A binder for this bacterial tetratricopeptide repeat protein faced a surface of mixed chemistry. Its helices displayed many acidic side chains alongside aromatic and aliphatic ones, and covering such a surface means weighing the benefit of burying nonpolar groups against the cost of stripping water from charges.

Target sequence: MNTLDESLHLEIEKLSEQGDALAEAGNYSDALDAYWAAYDLVPEPKTEWEATTWILVAIGDANFLGADFQAGVENLSNAMHCPNGIGNPFIHLRLGQCQLETGNLERAADELTRAYALEGEELFADDDPKYLEFLKTKITLEKPKKKPWWKF

Starting minibinder, 92 residues: SARKKYRLQFKLMDALRRFLGLLKKEGVPGLEEFEEAVKKFKENPNEETAKEALEKAKEAYEEAKKSDNKELIKRAKRNLDKVAEYYRRYLQ

Predicted starting complex, target first:
Amino acid sequence: MNTLDESLHLEIEKLSEQGDALAEAGNYSDALDAYWAAYDLVPEPKTEWEATTWILVAIGDANFLGADFQAGVENLSNAMHCPNGIGNPFIHLRLGQCQLETGNLERAADELTRAYALEGEELFADDDPKYLEFLKTKITLEKPKKKPWWKF
Amino acid sequence: SARKKYRLQFKLMDALRRFLGLLKKEGVPGLEEFEEAVKKFKENPNEETAKEALEKAKEAYEEAKKSDNKELIKRAKRNLDKVAEYYRRYLQ
């Protein structure tokens, strides 16, 4: 059974909570320091632990909020290789957003489509509308709406 | 916000899984409903499935209390308190 030692898990949670408070205050660099400290405590191989998943998601989210989009791509992709990472709507959303910001339009469309398929428009509601607008433009380009014949 | 919701969803799921794992390892009986409630929360996370998982966690704790194992009861209480803490924050 892959269950962390209780005292180690408590230390990891404490550092993660410190990172959360810093990120909520907009201190993304300091938040990342706390999250990476929590990550460093996870025993090897780190990809076997569910704790690694939610730490990497927190890191990738802080990367996105702090506009380090390439780091966000790397860390959110790694979270998908950890337990319960694949199919999480928020991970797909943030990865797609980071992919768009780094210019990877096909990857961005794929990830944002997966996020939309899982949770719909509500998932996008708290973020800059450009991400949902991008997705809608990609759908429109692939299957353009037929113009009424009378407009020609 | 979706950001806070999904962060607390992960933490609540982790706390539920750890508590269920402890009780299974210690041979606590009657965990079928708790295990099913955790599975339902994993498959369809929302306020209703989270509430059911907490309620079944409380019932599983009552089963653990029937043992003479004071160390198990103490660990189970700490685990239940974590579940309850993340549940309350998840709702906010």

All structures and binding effects described here were computed, and experiments might show something different. Each mutant was compared with its parent, the best design up to that point.

## Mutant 1: R7L

After R7L, in binder helix 1, the predicted affinity was higher. The arginine had formed a salt bridge with target D20 and hydrogen bonds to S16 and the W54 backbone. Leucine gave these up and lay against target V57 and A58, while binder K11 took over the bond to S16. A nonpolar side chain probably cost less to bury here. This mutant became the parent.

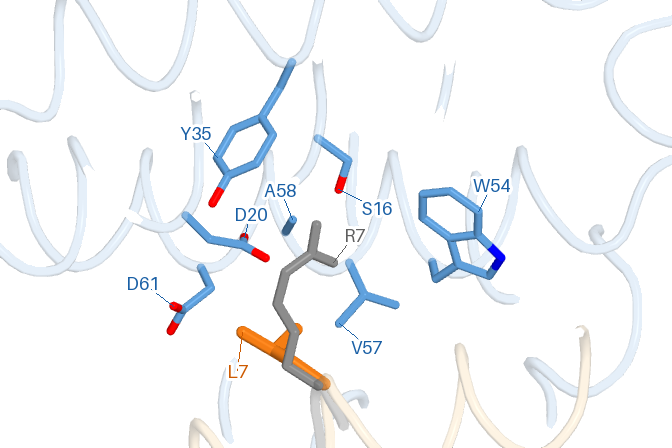
R7L near target S16, D20, V57 and A58, with the old side chain gray, the new one orange and target residues blue. Each close-up shows one of several predicted models, with close polar atoms joined by dashes; the text counts only contacts that most of the models share.

## Mutant 2: Y6I

All told, the Y6I mutant was predicted to bind far more weakly. The helix 1 tyrosine had covered target P89, F90, E119 and L123 and hydrogen-bonded to E119. Isoleucine reached only F90, suggesting that the site needed the broad ring, its hydroxyl or both.

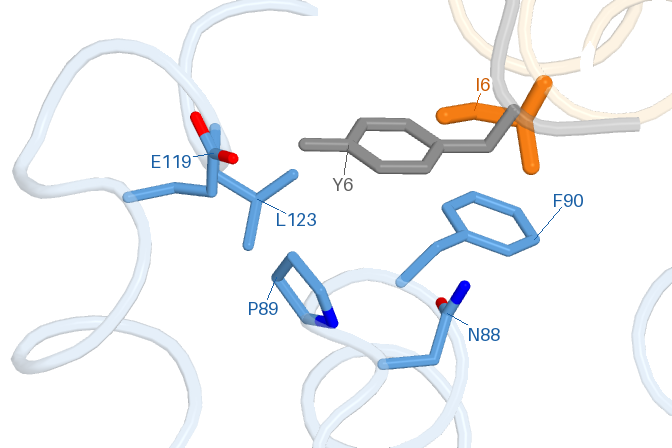
Y6I beside target P89, F90, E119 and L123.

## Mutant 3: K11H

With K11H engineered into helix 1, the binder was a looser partner in the prediction. Lysine had paired with target E17 and D20 and donated a hydrogen bond to S16. Histidine retained only the packing against W54, probably because it is shorter and mostly uncharged at neutral pH.

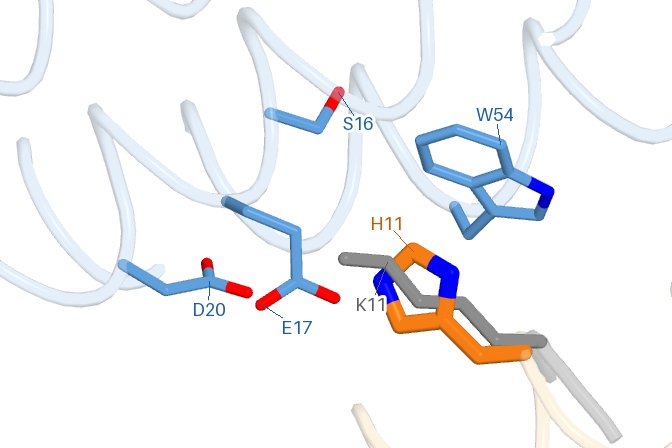
K11H among target S16, E17, D20 and W54.

## Mutant 4: D14S, R78K and K82Y

After D14S in helix 1 and R78K and K82Y in helix 4, the computed affinity was much lower. Serine preserved the aspartate's hydrogen bond to target W54 but lost the one to H9. Position 78 exchanged a salt bridge with target E6 for contact with target L10, which the new tyrosine also touched. The lost polar bonds may have outweighed the added packing, although no single substitution could be blamed.

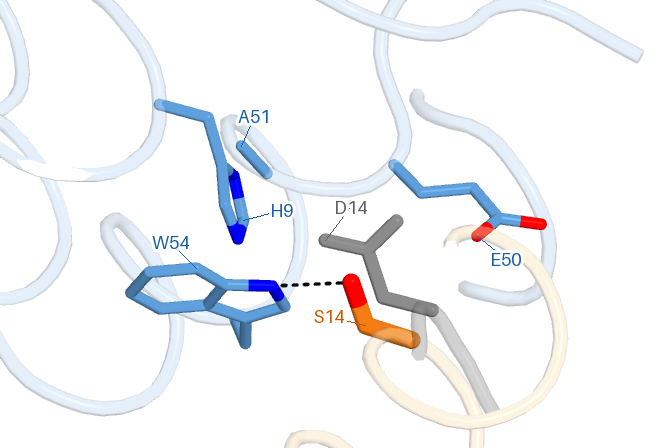
D14S with target H9, E50, A51 and W54.

## Mutant 5: F10S

Overall, the F10S mutant was expected to bind much more weakly. The phenylalanine had projected from helix 1 into a largely nonpolar patch formed by target T53, W54, V57, N88 and I91. Small, polar serine met only W54 and presumably left the patch poorly filled.

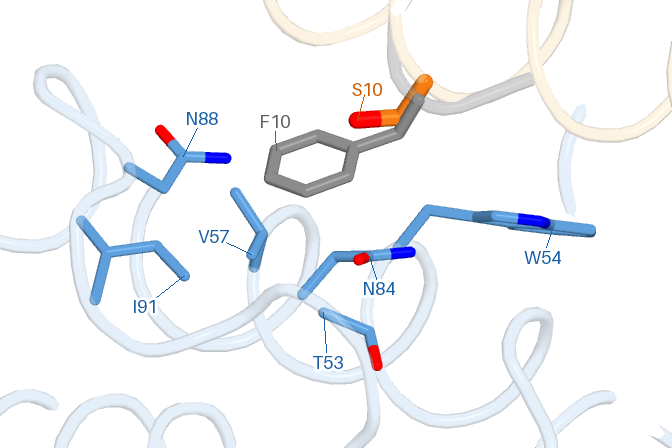
F10S facing target T53, W54, V57, N88 and I91.

## Mutant 6: Y86N

Building Y86N into helix 4 made the binder a far looser predicted partner. Tyrosine had hydrogen-bonded to target E13, whereas asparagine found no lasting contact. Binder K11 also lost its salt bridge to target E17, and binder D14 its hydrogen bond to target W54, so the ring may have helped to position its neighbours.

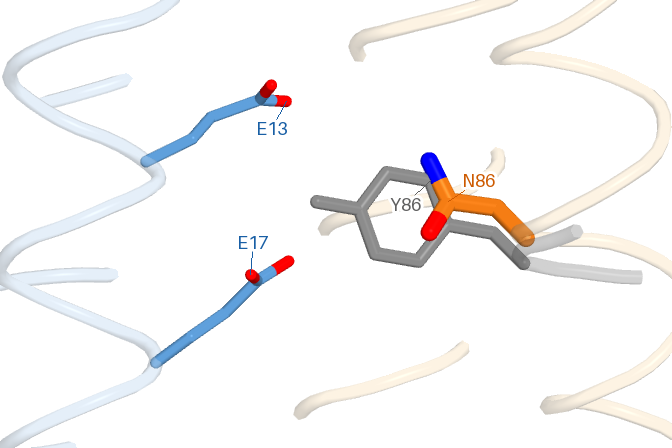
Y86N opposite target E13 and E17.

## Mutant 7: F10V

After F10V, the modelled affinity fell sharply. Of the target residues that phenylalanine had touched, valine kept only W54, and binder L7 lost contact with target A58. Nonpolar character alone appeared insufficient when the side chain was this short.

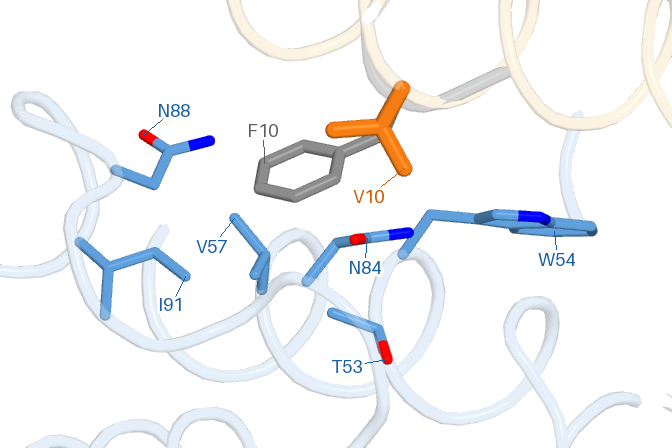
F10V near target T53, W54, V57, N88 and I91.

## Mutant 8: F10L

All told, the F10L mutant was predicted to bind more strongly. Leucine retained target T53, W54 and V57 and traded N88 and I91 for N84. Binder R3 also gained a salt bridge to target D20 and a hydrogen bond to Y35. Leucine reaches farther than serine or valine and may have fitted more comfortably than the rigid ring. The new parent carried R7L and F10L.

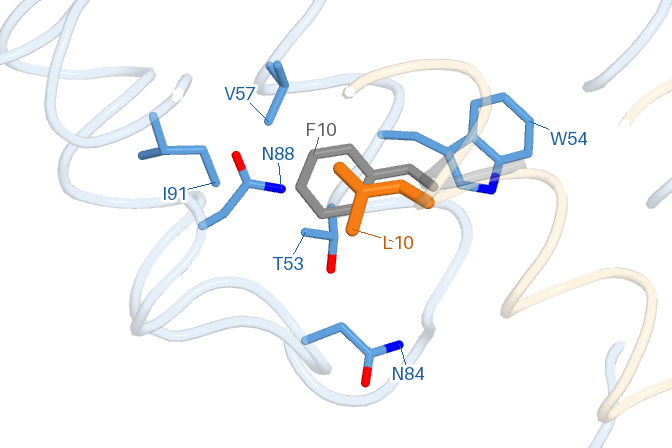
F10L among target T53, W54, V57, N84, N88 and I91.

## Mutant 9: K42S

With K42S placed in helix 2, the target was expected to find the binder a looser partner. Lysine had formed a salt bridge with target E50, but serine made no persistent contact. The positive charge may also have eased repulsion between that glutamate and binder D14.

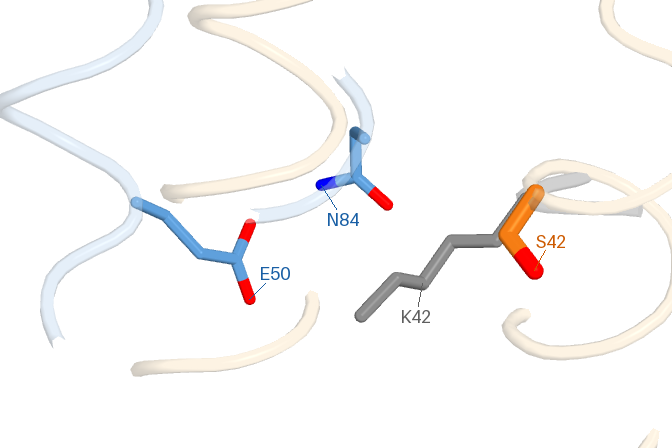
K42S near target E50 and N84.

## Mutant 10: Y6N, Q9S and D14I

After Y6N, Q9S and D14I, all in helix 1, the predicted affinity was far lower. In the parent, Y6 had covered the patch around target F90, Q9 had grazed target N88, and D14 had bonded to target H9 and W54. The mutant could not be placed reliably on the target, so its contacts were unknown. Losing the tyrosine was a plausible contributor, given Y6I.

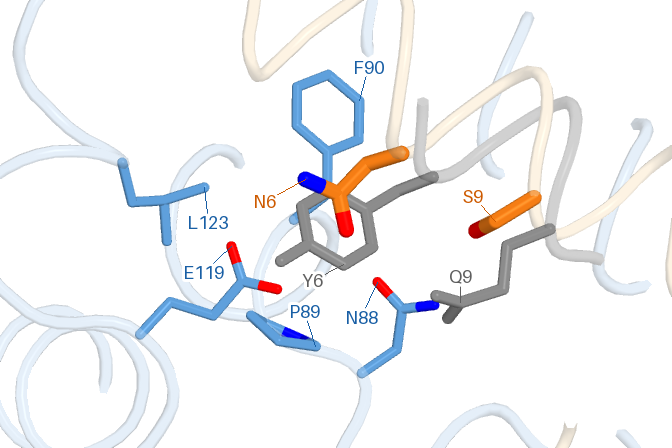
Y6N and Q9S with target N88, P89, F90, E119 and L123.

## Mutant 11: R17K

On balance, the R17K mutant was computed to bind about as well as its parent. From helix 1, lysine reproduced the arginine's salt bridge with target E50, its contact with M1 and its hydrogen bond to the N2 backbone. The two cations seemed interchangeable, and the parent was retained.

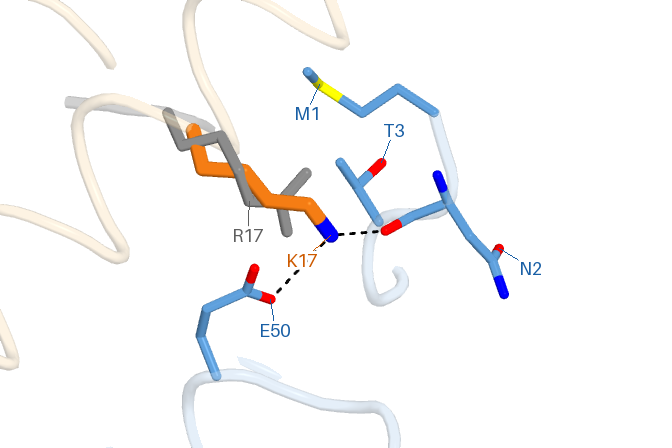
R17K beside target M1, N2, T3 and E50.

## Mutant 12: K11Y

Introducing K11Y gave the target a looser predicted partner. Tyrosine still rested against target W54 and hydrogen-bonded to D20, but could not replace the salt bridges to E17 and D20. Binder R89 lost its pairing with target E17 as well. As with histidine, an aromatic ring seemed a poor exchange for positive charge.

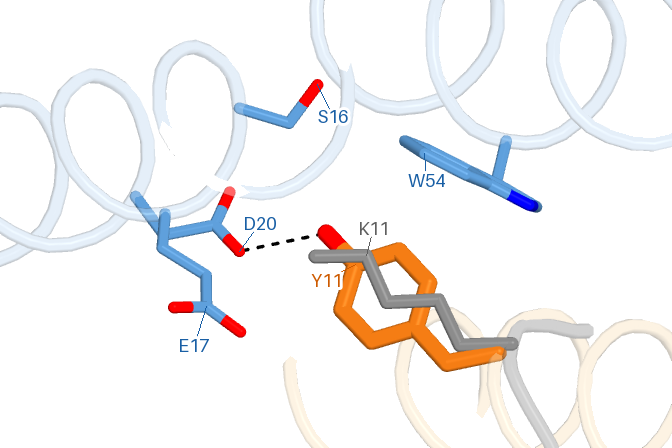
K11Y among target S16, E17, D20 and W54.

## Mutant 13: L7F, R17A and K82A

After L7F, R17A and K82A, the modelled affinity was about the same. Phenylalanine kept target W54 but lost V57 and A58. Alanine at 17 gave up the salt bridge to target E50, and alanine at 82 removed a glancing contact with target E13. These losses did not explain the unchanged result, though new contacts elsewhere may have compensated. None of the substitutions was kept.

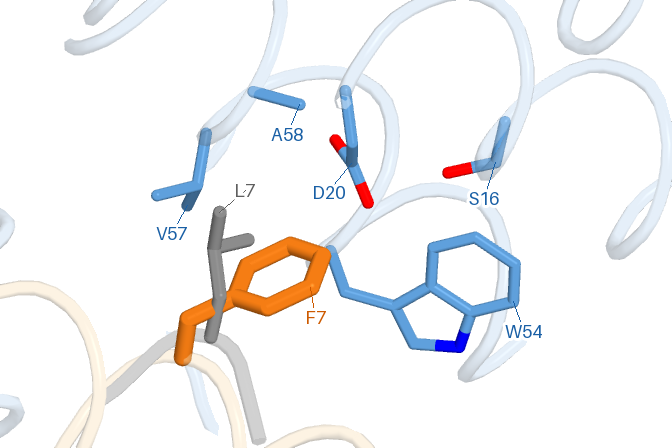
L7F near target S16, D20, W54, V57 and A58.

## Mutant 14: R17S, R18Y and L91M

All told, the mutant with R17S, R18Y and L91M was predicted to bind more strongly. Serine replaced the salt bridge to target E50 with a hydrogen bond. Next to it in helix 1, tyrosine kept the arginine's contacts with target T3, H9 and the L4 backbone, adding packing against L4 and E6 and a hydrogen bond to the E6 backbone. Position 91, in helix 4, made no stable contact either way. The tyrosine offered a plausible explanation, but its effect was not isolated. All three substitutions passed into the parent.

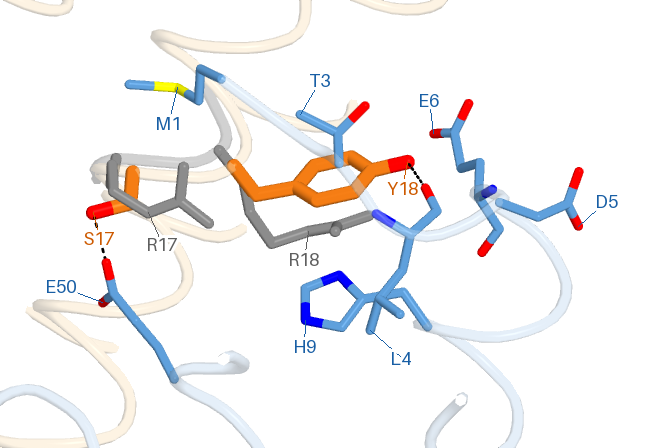
R18Y and R17S with target T3, L4, E6, H9 and E50.

## Mutant 15: A2F, Y18I and N79R

With A2F, Y18I and N79R engineered in, the binder was an essentially unchanged partner by prediction. Position 2 shifted from target F90 to E122, and isoleucine touched target L4 and H9 without the tyrosine's backbone hydrogen bonds. In helix 4, position 79 exchanged a hydrogen bond to target E6 for a salt bridge with E13. Gains and losses may have cancelled, and the parent was kept.

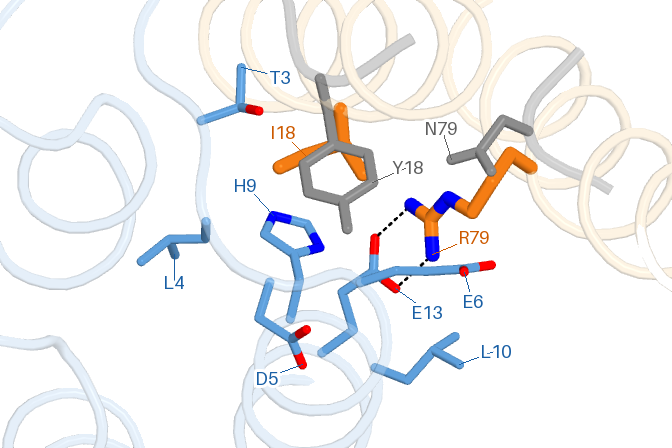
Y18I and N79R near target L4, E6, H9 and E13.

## The resulting interface

The best design was mutant 14, which carried R7L, F10L, R17S, R18Y and L91M. It was predicted to bind far better than the starting design, through a confidently modelled interface.

Final sequence: SARKKYLLQLKLMDALSYFLGLLKKEGVPGLEEFEEAVKKFKENPNEETAKEALEKAKEAYEEAKKSDNKELIKRAKRNLDKVAEYYRRYMQ

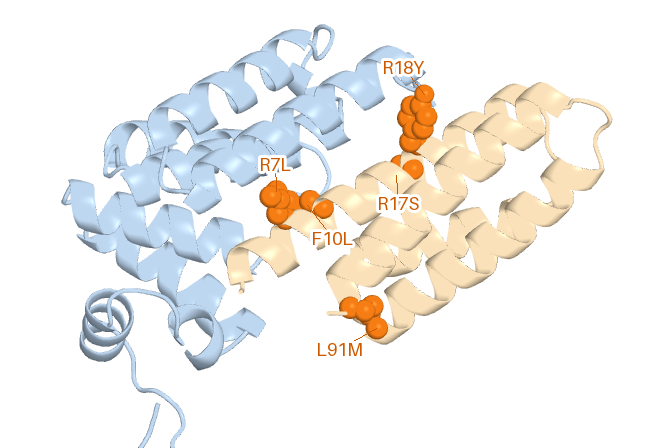
The final complex, with the target pale blue, the binder pale orange and side chains that differ from the start as orange spheres.

The predictions favored a binder whose helix 1 laid nonpolar side chains across target W54, V57 and F90. This meant tyrosine at binder position 6, leucine over arginine at 7, and leucine at 10, where phenylalanine served less well. Around this core they favored lysine at 11 for target E17 and D20, lysine at 42 for target E50, and tyrosine at 86, although its bond to target E13 was absent from the final model.

Aspartate at binder position 14 and tyrosine at 18 had support only from combined substitutions, while position 17 appeared tolerant. The changes to avoid, according to the predictions, were shortening position 10 to serine or valine, removing the tyrosines at 6 or 86, and neutralizing the lysines at 11 or 42.